The target is an Activator of Hsp90 ATPase homologue 1/2-like C-terminal domain-containing protein from Promicromonosporaceae.

Target sequence: MTTVQPRASIDVDTRSVTRTVRVAAKPDAVWRAISEPEHVAGWFGDACETDDGGPFAVGTRGRLHFEGYGWVPFEVTRVEQGRLLAYRWGRSPEKPERMTEAEFTLEPDHDGTYLTVHETGFTGDTDEALRAALDGNREGWDGELDELVEYIESRAW

Starting minibinder sequence: DEEEDDEELVEKFIARFEKYEEMIENIDDPETRKKLMRILRRLKRFFYAFVYDFDDDDDDDKEVFKELFERLEELLDLIHDALEKDEAEAKARQ

Structure prediction before any mutation:
């Protein structure tokens, strides 16, 4: 279908996964969808809780729930209001080498917004291990950002 | 050895992911297909984040591995239930 969003790509040299989608909504709506826990729960898992019950701010810790898997911890590392949000997330905060960082950036485009996720910090002792981790997360962002676009475009803001 | 056992186990998980993906694509109900594919995608993502950093001397790592296996078995049950429902409905239409 000619209107299908571009797929995510991997970069072995920078150990990263990147995907850009276009959302038919203004940047404020996209920002709320990625930064407010109740909205995050609508596209990125099925529940999102911050430890202090508040919004995403630098240093905010919390957890995401994924049906079929369980709870995954996160910590917000960067916020540039309405433009950039980054958080580390993954298996265990006690093993920070097991966590990656997802960075979301917003670029206005006429009546819409380009949203880019750039996830880094993937490990792997061999090229095969690294590529497997990158491929799994490429597929992850292909699914999750398609759900994000649908979530945003199906509701009033 | 241990590397060979780990690689064989990883290959078995990858083969299961591929098999389950194909089975889910054959489910008739689009909402069920979407839900089960979402679960599979998330299990794959977390498996790959775990398996290549696995430390067999770490009891917590061993437990996560067992939990991932149990989640895959639960997903297979859900897939089978959905496919059995489709088959029953198709026969009822004949």
């Amino acid at each position: 279908m000619t209107t299908v969003q571009p797929r995510a790509s991997i970069d072995v040299d920078t150990r990263s996964v990147t995907r850009t989608v276009r959302v038919a909504a203004k940047p404020d709506a996209v920002w709320r969808a990625i930064s407010e826990p109740e909205h995050v729960a609508g596209w990125f898992g099925d529940a999102c809780e911050t430890d202090d019950g508040g919004p995403f701010a630098v240093g905010t810790r919390g957890r995401l729930h994924f049906e079929g898997y369980g709870w995954v911890p996160f910590e917000v590392t960067r916020v540039e209001q309405g433009r950039l949000l980054a958080y580390r997330w993954g298996r265990s905060p006690e093993k920070p080498e097991r966590m990656t960082e997802a960075e979301f950036t917003l670029e206005p485009d006429h009546d819409g917004t380009y949203l880019t996720v750039h996830e880094t910090g993937f490990t792997g002792d061999t090229d095969e291990a690294l590529r497997a981790a990158l491929d799994g997360n490429r597929e992850g962002w292909d699914g999750e950002l398609d759900e994000l676009v649908e979530y945003i475009e199906s509701r009033a803001w | 050895d241990e590397e060979e056992d780990d690689e064989e186990l990883v290959e078995k998980f990858i083969a299961r992911f591929e098999k389950y993906e194909e089975m889910i694509e054959n489910i008739d109900d689009p909402e069920t297909r979407k839900k089960l594919m979402r679960i599979l995608r998330r299990l794959k993502r977390f498996f790959y984040a775990f398996v290549y950093d696995f430390d067999d001397d770490d009891d917590d790592d061993k437990e996560v591995f067992k939990e991932l296996f149990e989640r895959l078995e639960e997903l297979l049950d859900l897939i089978h239930d959905a496919l059995e429902k489709d088959e029953a409905e198709a026969k009822a239409r004949q």

All structures and binding outcomes described here were predicted by computation, and none was measured in an assay.

## Candidate 1: R41N/F46I/D53P

With R41N/F46I/D53P, predicted binding was weaker than for the starting design, the first parent. All three sites lay in the binder's helix 2. R41 had formed salt bridges with the target's E144 and E147, F46 had rested against target F66, Y69, V72 and W89, and D53 had made a backbone hydrogen bond with target R98. The mutant could not be placed reliably, so its contacts were unknown. Lost charge, lost aromatic surface and a proline in a helix were all plausible causes.

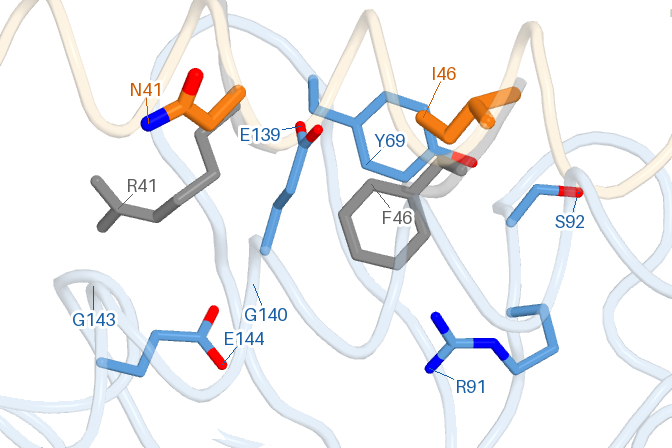
Binder mutations F46I and R41N, with old side chains in gray, new ones in orange and target residues, including Y69, R91 and E144, in blue. Here and below, any dashes link polar atoms that lie close in one sampled model; the description keeps to bonds found in a majority of the models.

## Candidate 2: R41H/L43K

Computed binding went down sharply with R41H/L43K. Histidine is shorter than arginine and mostly uncharged, so it probably could not replace R41's salt bridges to the acidic target helix. Lysine put a charge where binder L43 had leaned on the target's Y69. No dependable model of the complex emerged to test either idea.

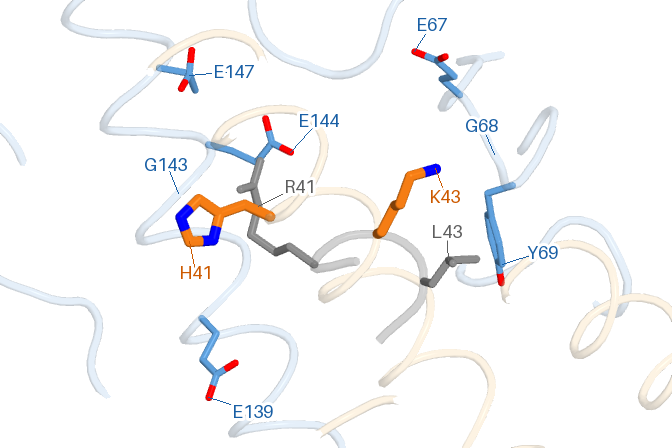
R41H and L43K, shown with target residues including Y69, E144 and E147.

## Candidate 3: K34N/R45A/V64A

K34N/R45A/V64A was predicted to impair binding. In the parent, R45 lay against the target's W89, N137, G140 and W141, hydrogen-bonded to N137 and paired with E119. Alanine only grazed this region. N34 also gave up K34's salt bridge to target E150. A64, in the binder's helix 3, gained contact with target E94, but this apparently did not offset the losses.

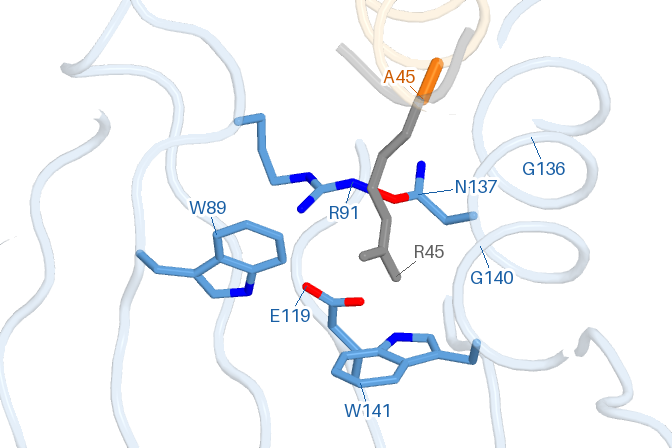
R45A, shown with target residues including W89, E119, N137 and W141.

## Candidate 4: R41L/F50I

The predicted effect of R41L/F50I was negative. L41 still touched the target's E139, but a hydrocarbon side chain could not form the salt bridges to E144 and E147. I50 traded phenylalanine's contact with target R91 for a faint one with Y69, while binder A49 moved against R91. The missing charge pairs were a likely cause, although the mutations were not tested separately.

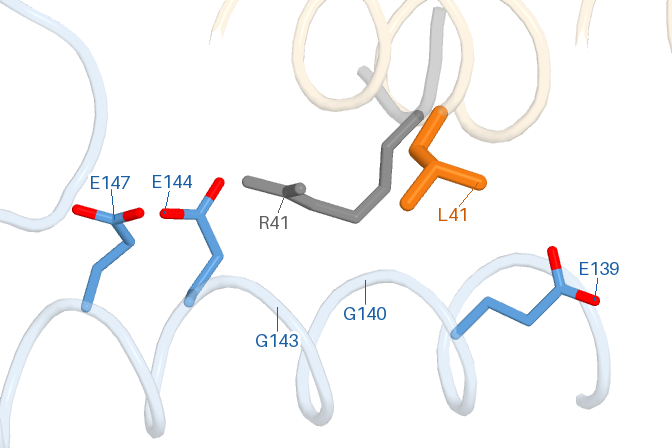
R41L beside the target's E139, G140, G143, E144 and E147.

## Candidate 5: R38L/Y48F/D61Y

Predicted binding was weaker for R38L/Y48F/D61Y. The parent's R38 had paired with target E147, and its D61, in helix 3, with target R91, K95 and R98. Neutral replacements therefore removed complementary charge from both an acidic and a basic patch. Y48, which lost its hydroxyl, had only brushed target A132, A133 and G136. The mutant's position was too uncertain to show which change mattered.

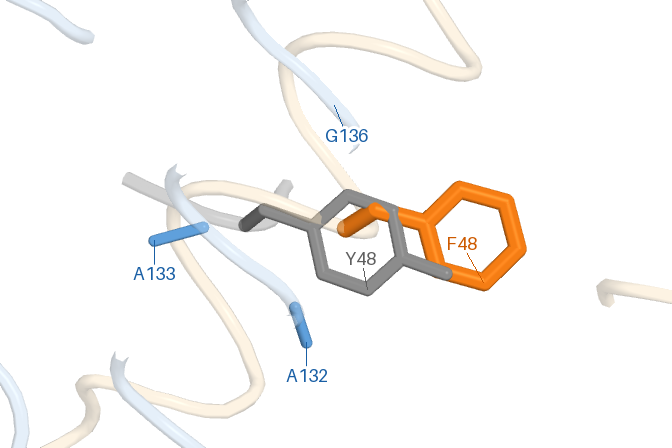
Y48F near the target's A132, A133 and G136.

## Candidate 6: D61Q/V64L

D61Q/V64L left computed binding about level, and the parent was kept. Q61 lost the aspartate's salt bridges and stayed only loosely near the target's K95 and R98. L64 reached target R91, whereas valine had made no lasting contact. Either the gain balanced the loss, or those exposed salt bridges contributed little.

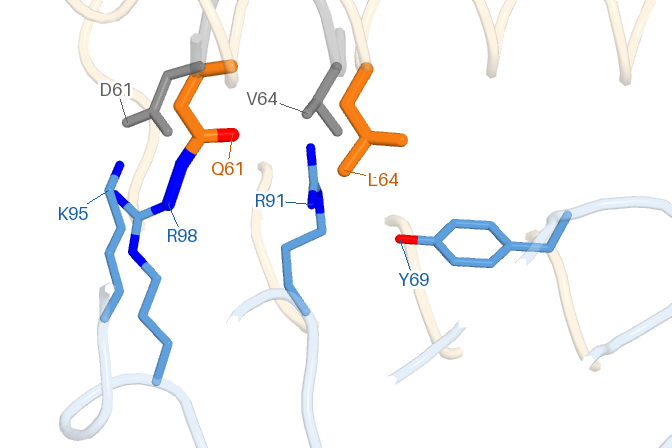
D61Q and V64L with the target's Y69, R91, K95 and R98.

## Candidate 7: R41K/R45H/F46I

R41K/R45H/F46I had a strongly negative predicted effect. It altered the middle of helix 2, where R41 had met the target's glutamates, R45 its W89 and N137, and F46 its aromatic cluster. Lysine kept the charge at 41 but lacked arginine's broad hydrogen-bonding group, and the other replacements had less reach. With no trustworthy placement of the binder, the contributions could not be separated.

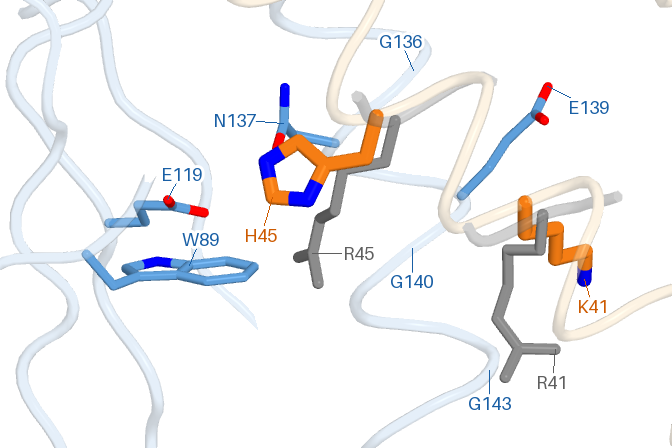
R45H and R41K, shown with target residues including W89, E119, N137 and E139.

## Candidate 8: R41G/K44Q

Computed binding went down with R41G/K44Q. Glycine removed the side chain that had paired with target E144 and E147, and it also tends to destabilize helices. Glutamine removed the charge with which K44 had engaged target E139. The modelled complex was unreliable, but the result fitted a preference for positive charge opposite this target helix.

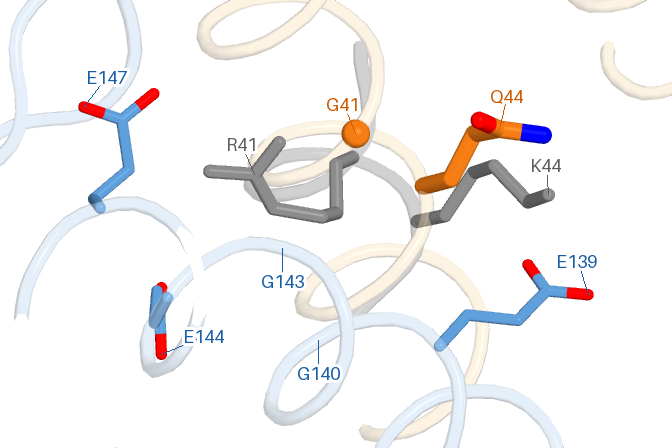
R41G and K44Q opposite target residues including E139, E144 and E147.

## Candidate 9: R45T/F50Q/D53Y

The predicted effect of R45T/F50Q/D53Y was roughly neutral, so the parent stayed. T45 exchanged arginine's extensive contacts for a hydrogen bond to the backbone of target G136. Q50 left target R91 and hydrogen-bonded to S92. Y53 stayed against target R98 and extended to T123 and G124, hydrogen-bonding with both. These new interactions may have compensated for the loss of R45.

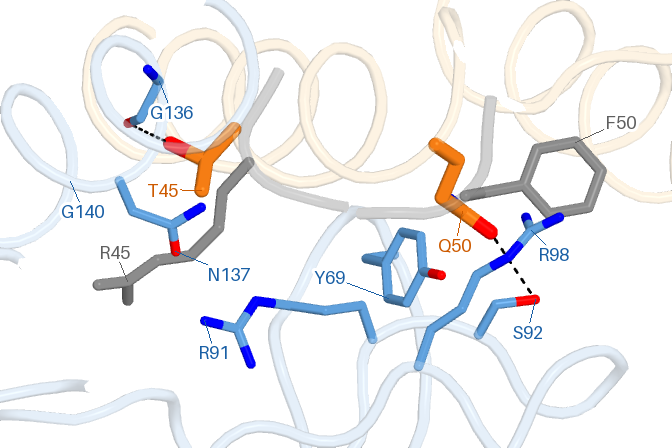
R45T and F50Q, shown with target residues including R91, S92, G136 and N137.

## Candidate 10: R45K/Y52L

R45K/Y52L was predicted to impair binding. K45 preserved the links to target W89, E119 and N137 but no longer covered G140 and W141. Y52 had rested on target A129 and A132, whereas L52 sat among T123, G124, A129 and A133. Lysine may have filled the site less well than arginine's flat guanidinium group, but the contacts gave no clear explanation.

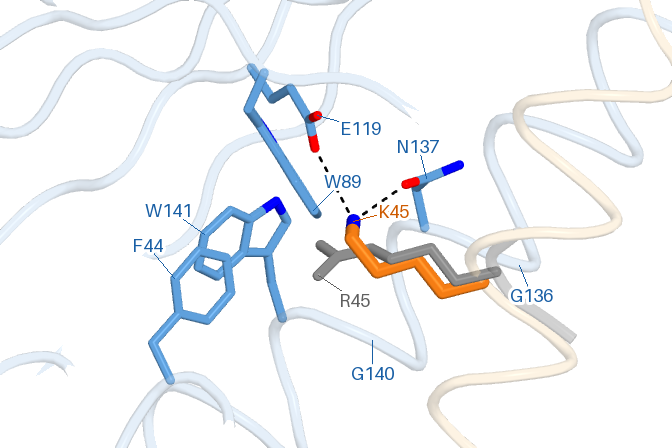
R45K, shown with target residues including W89, E119, N137, G140 and W141.

## Candidate 11: F50M/Y52A

Predicted binding was much stronger with F50M/Y52A, which became the parent. M50 kept the contact with target R91. A52 gave up tyrosine's contacts with target A129 and A132, and its backbone hydrogen-bonded to that of target D125. Nearby, binder D53 gained a salt bridge to target R91, and binder R45 settled against target G136. Removing bulky rings may have let this end of helix 2 sit closer, though neither mutation could be credited alone.

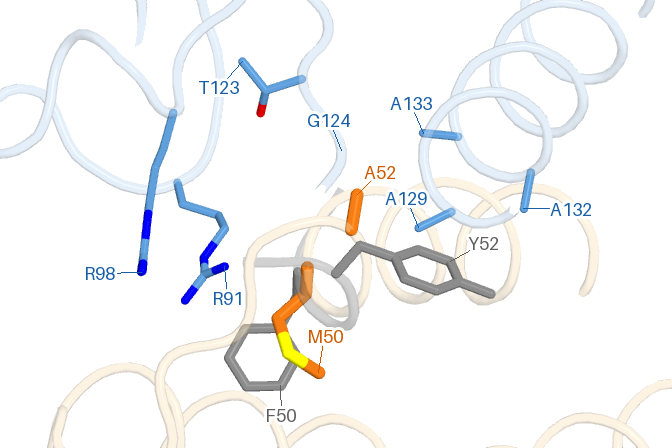
Y52A and F50M, shown with target residues including R91, R98, A129 and A132.

## Candidate 12: R42N/M50I/R93S

Computed binding went up with R42N/M50I/R93S, and all three mutations were carried forward. N42 lost arginine's salt bridges to target E144 and E147, but stayed against F66 and hydrogen-bonded to the backbone of E67. Binder R45 switched from target E119 to E144 and left G136, so the arginines may have been partly redundant.

I50 touched target Y69 and R91 only lightly, while binder A49 gained a backbone hydrogen bond with R91. Position 93 made no lasting target contact before or after. Isoleucine at 50 had also appeared in the weaker-predicted candidate 4, a reminder that an outcome belongs to the whole combination.

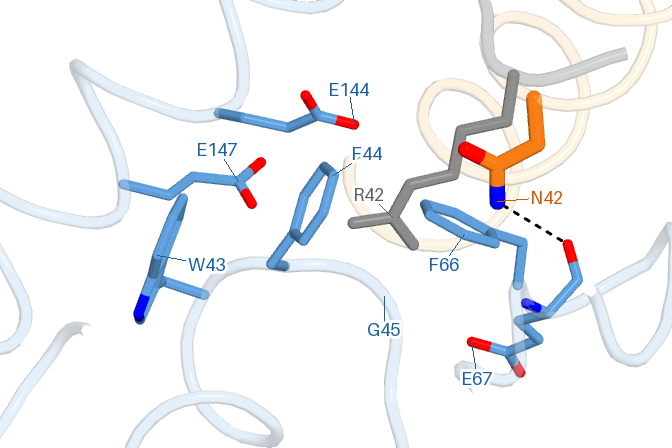
R42N, shown with target residues including F66, E67, E144 and E147.

## Candidate 13: D29N/L43N/V64E

D29N/L43N/V64E was predicted to improve binding and became the next parent. Valine at 64 had not engaged the target, but E64 formed a salt bridge with target R91 and both lay against and hydrogen-bonded to Y69. N43 replaced leucine's contact with Y69 by a hydrogen bond to the backbone of target G68. Binder R71 gained contact with G68, while binder I39 lost it and binder K35 let go of target E67. Position 29, in a binder loop, stayed off the interface. The new polar interactions plausibly outweighed the losses.

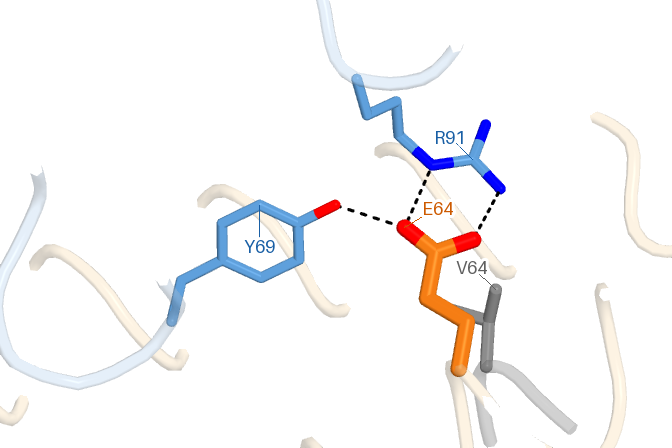
V64E beside the target's Y69 and R91.

## Candidate 14: A52K/D53Y/R71L

For A52K/D53Y/R71L the predicted effect was negative, and the parent was retained. K52 reached target T123 but lost the backbone hydrogen bond to D125. Y53 hydrogen-bonded to T123 and still touched target R98, at the cost of aspartate's salt bridges to R91 and R98. L71, like arginine, lay against target G68 and Y69. D53Y had been part of the neutral candidate 9, but that parent lacked these salt bridges, so the mutation may have cost more here.

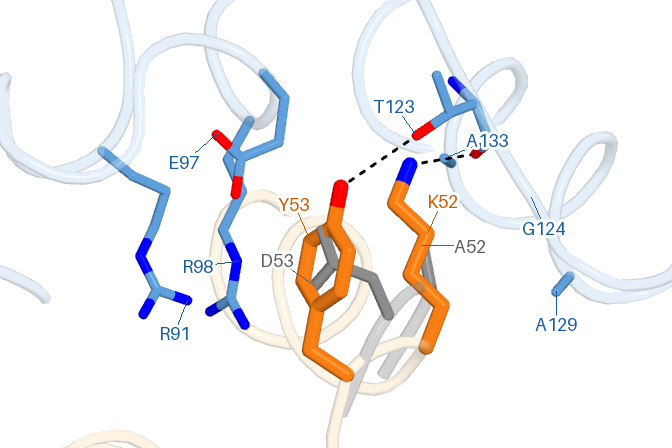
A52K and D53Y, shown with target residues including R91, R98, T123 and G124.

## Candidate 15: R38I/N42P/L68Y

R38I/N42P/L68Y made predicted binding weaker. I38 touched target E147 without the former salt bridge. P42 remained against target F66 but lost the hydrogen bond to E67, and Y68 kept leucine's contact with target Y69. Elsewhere, binder K34 took over from R41 in pairing with E147, binder N43 and A52 lost their hydrogen bonds, and binder E21 approached the like-charged target E139. Such widespread changes suggested that helix 2 had shifted, possibly because of the proline.

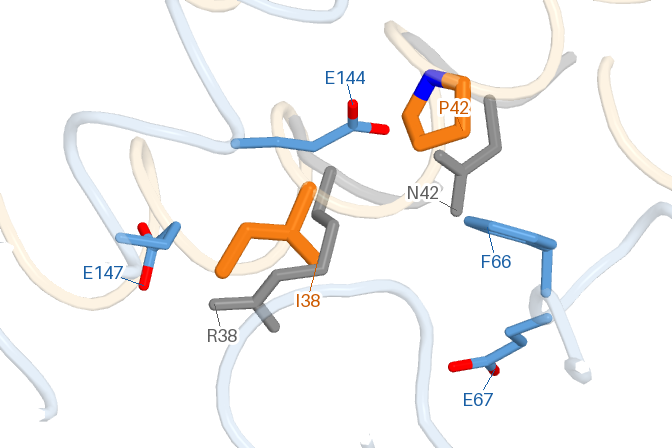
N42P and R38I with the target's F66, E67, E144 and E147.

## The final design and the target's preferences

Candidate 13 was the best design overall. It carried D29N/R42N/L43N/F50I/Y52A/V64E/R93S, its interface was modelled with confidence, and its predicted binding was much stronger than that of the starting design.

Final sequence: DEEEDDEELVEKFIARFEKYEEMIENIDNPETRKKLMRILRNNKRFFYAIVADFDDDDDDDKEEFKELFERLEELLDLIHDALEKDEAEAKASQ

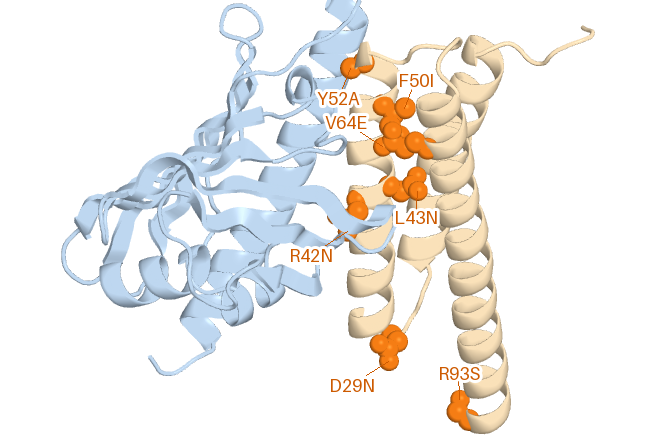
The final complex, with the target in pale blue, the binder in pale orange and side chains that differ from the start as orange spheres.

The predictions favored a binder whose helix 2 carried most of the interface. Positive side chains at 34, 38, 41, 44 and 45 faced the target's E139, E144, E147 and E150. Every candidate that replaced R41 had weaker predicted binding, though each also carried other mutations. Arginine suited 45, next to target W89 and N137, but threonine was tolerated in one combination. An aromatic ring at 46 matched target F66, Y69 and V72, and asparagines at 42 and 43 offered hydrogen bonds to the backbone of target E67 and G68.

Farther along, the predictions favored methionine or isoleucine at 50 together with a small alanine at 52, whose backbone could meet target D125. Acidic side chains at 53, 58, 61 and 64 complemented the target's R91, K95 and R98, with 61 appearing replaceable. Helix 3 also covered target Y69 through E64, L68 and R71.

The changes to avoid, as far as these combined mutations could show, were proline in helix 2, replacement of R38, R41 or F46, and larger side chains in place of A52.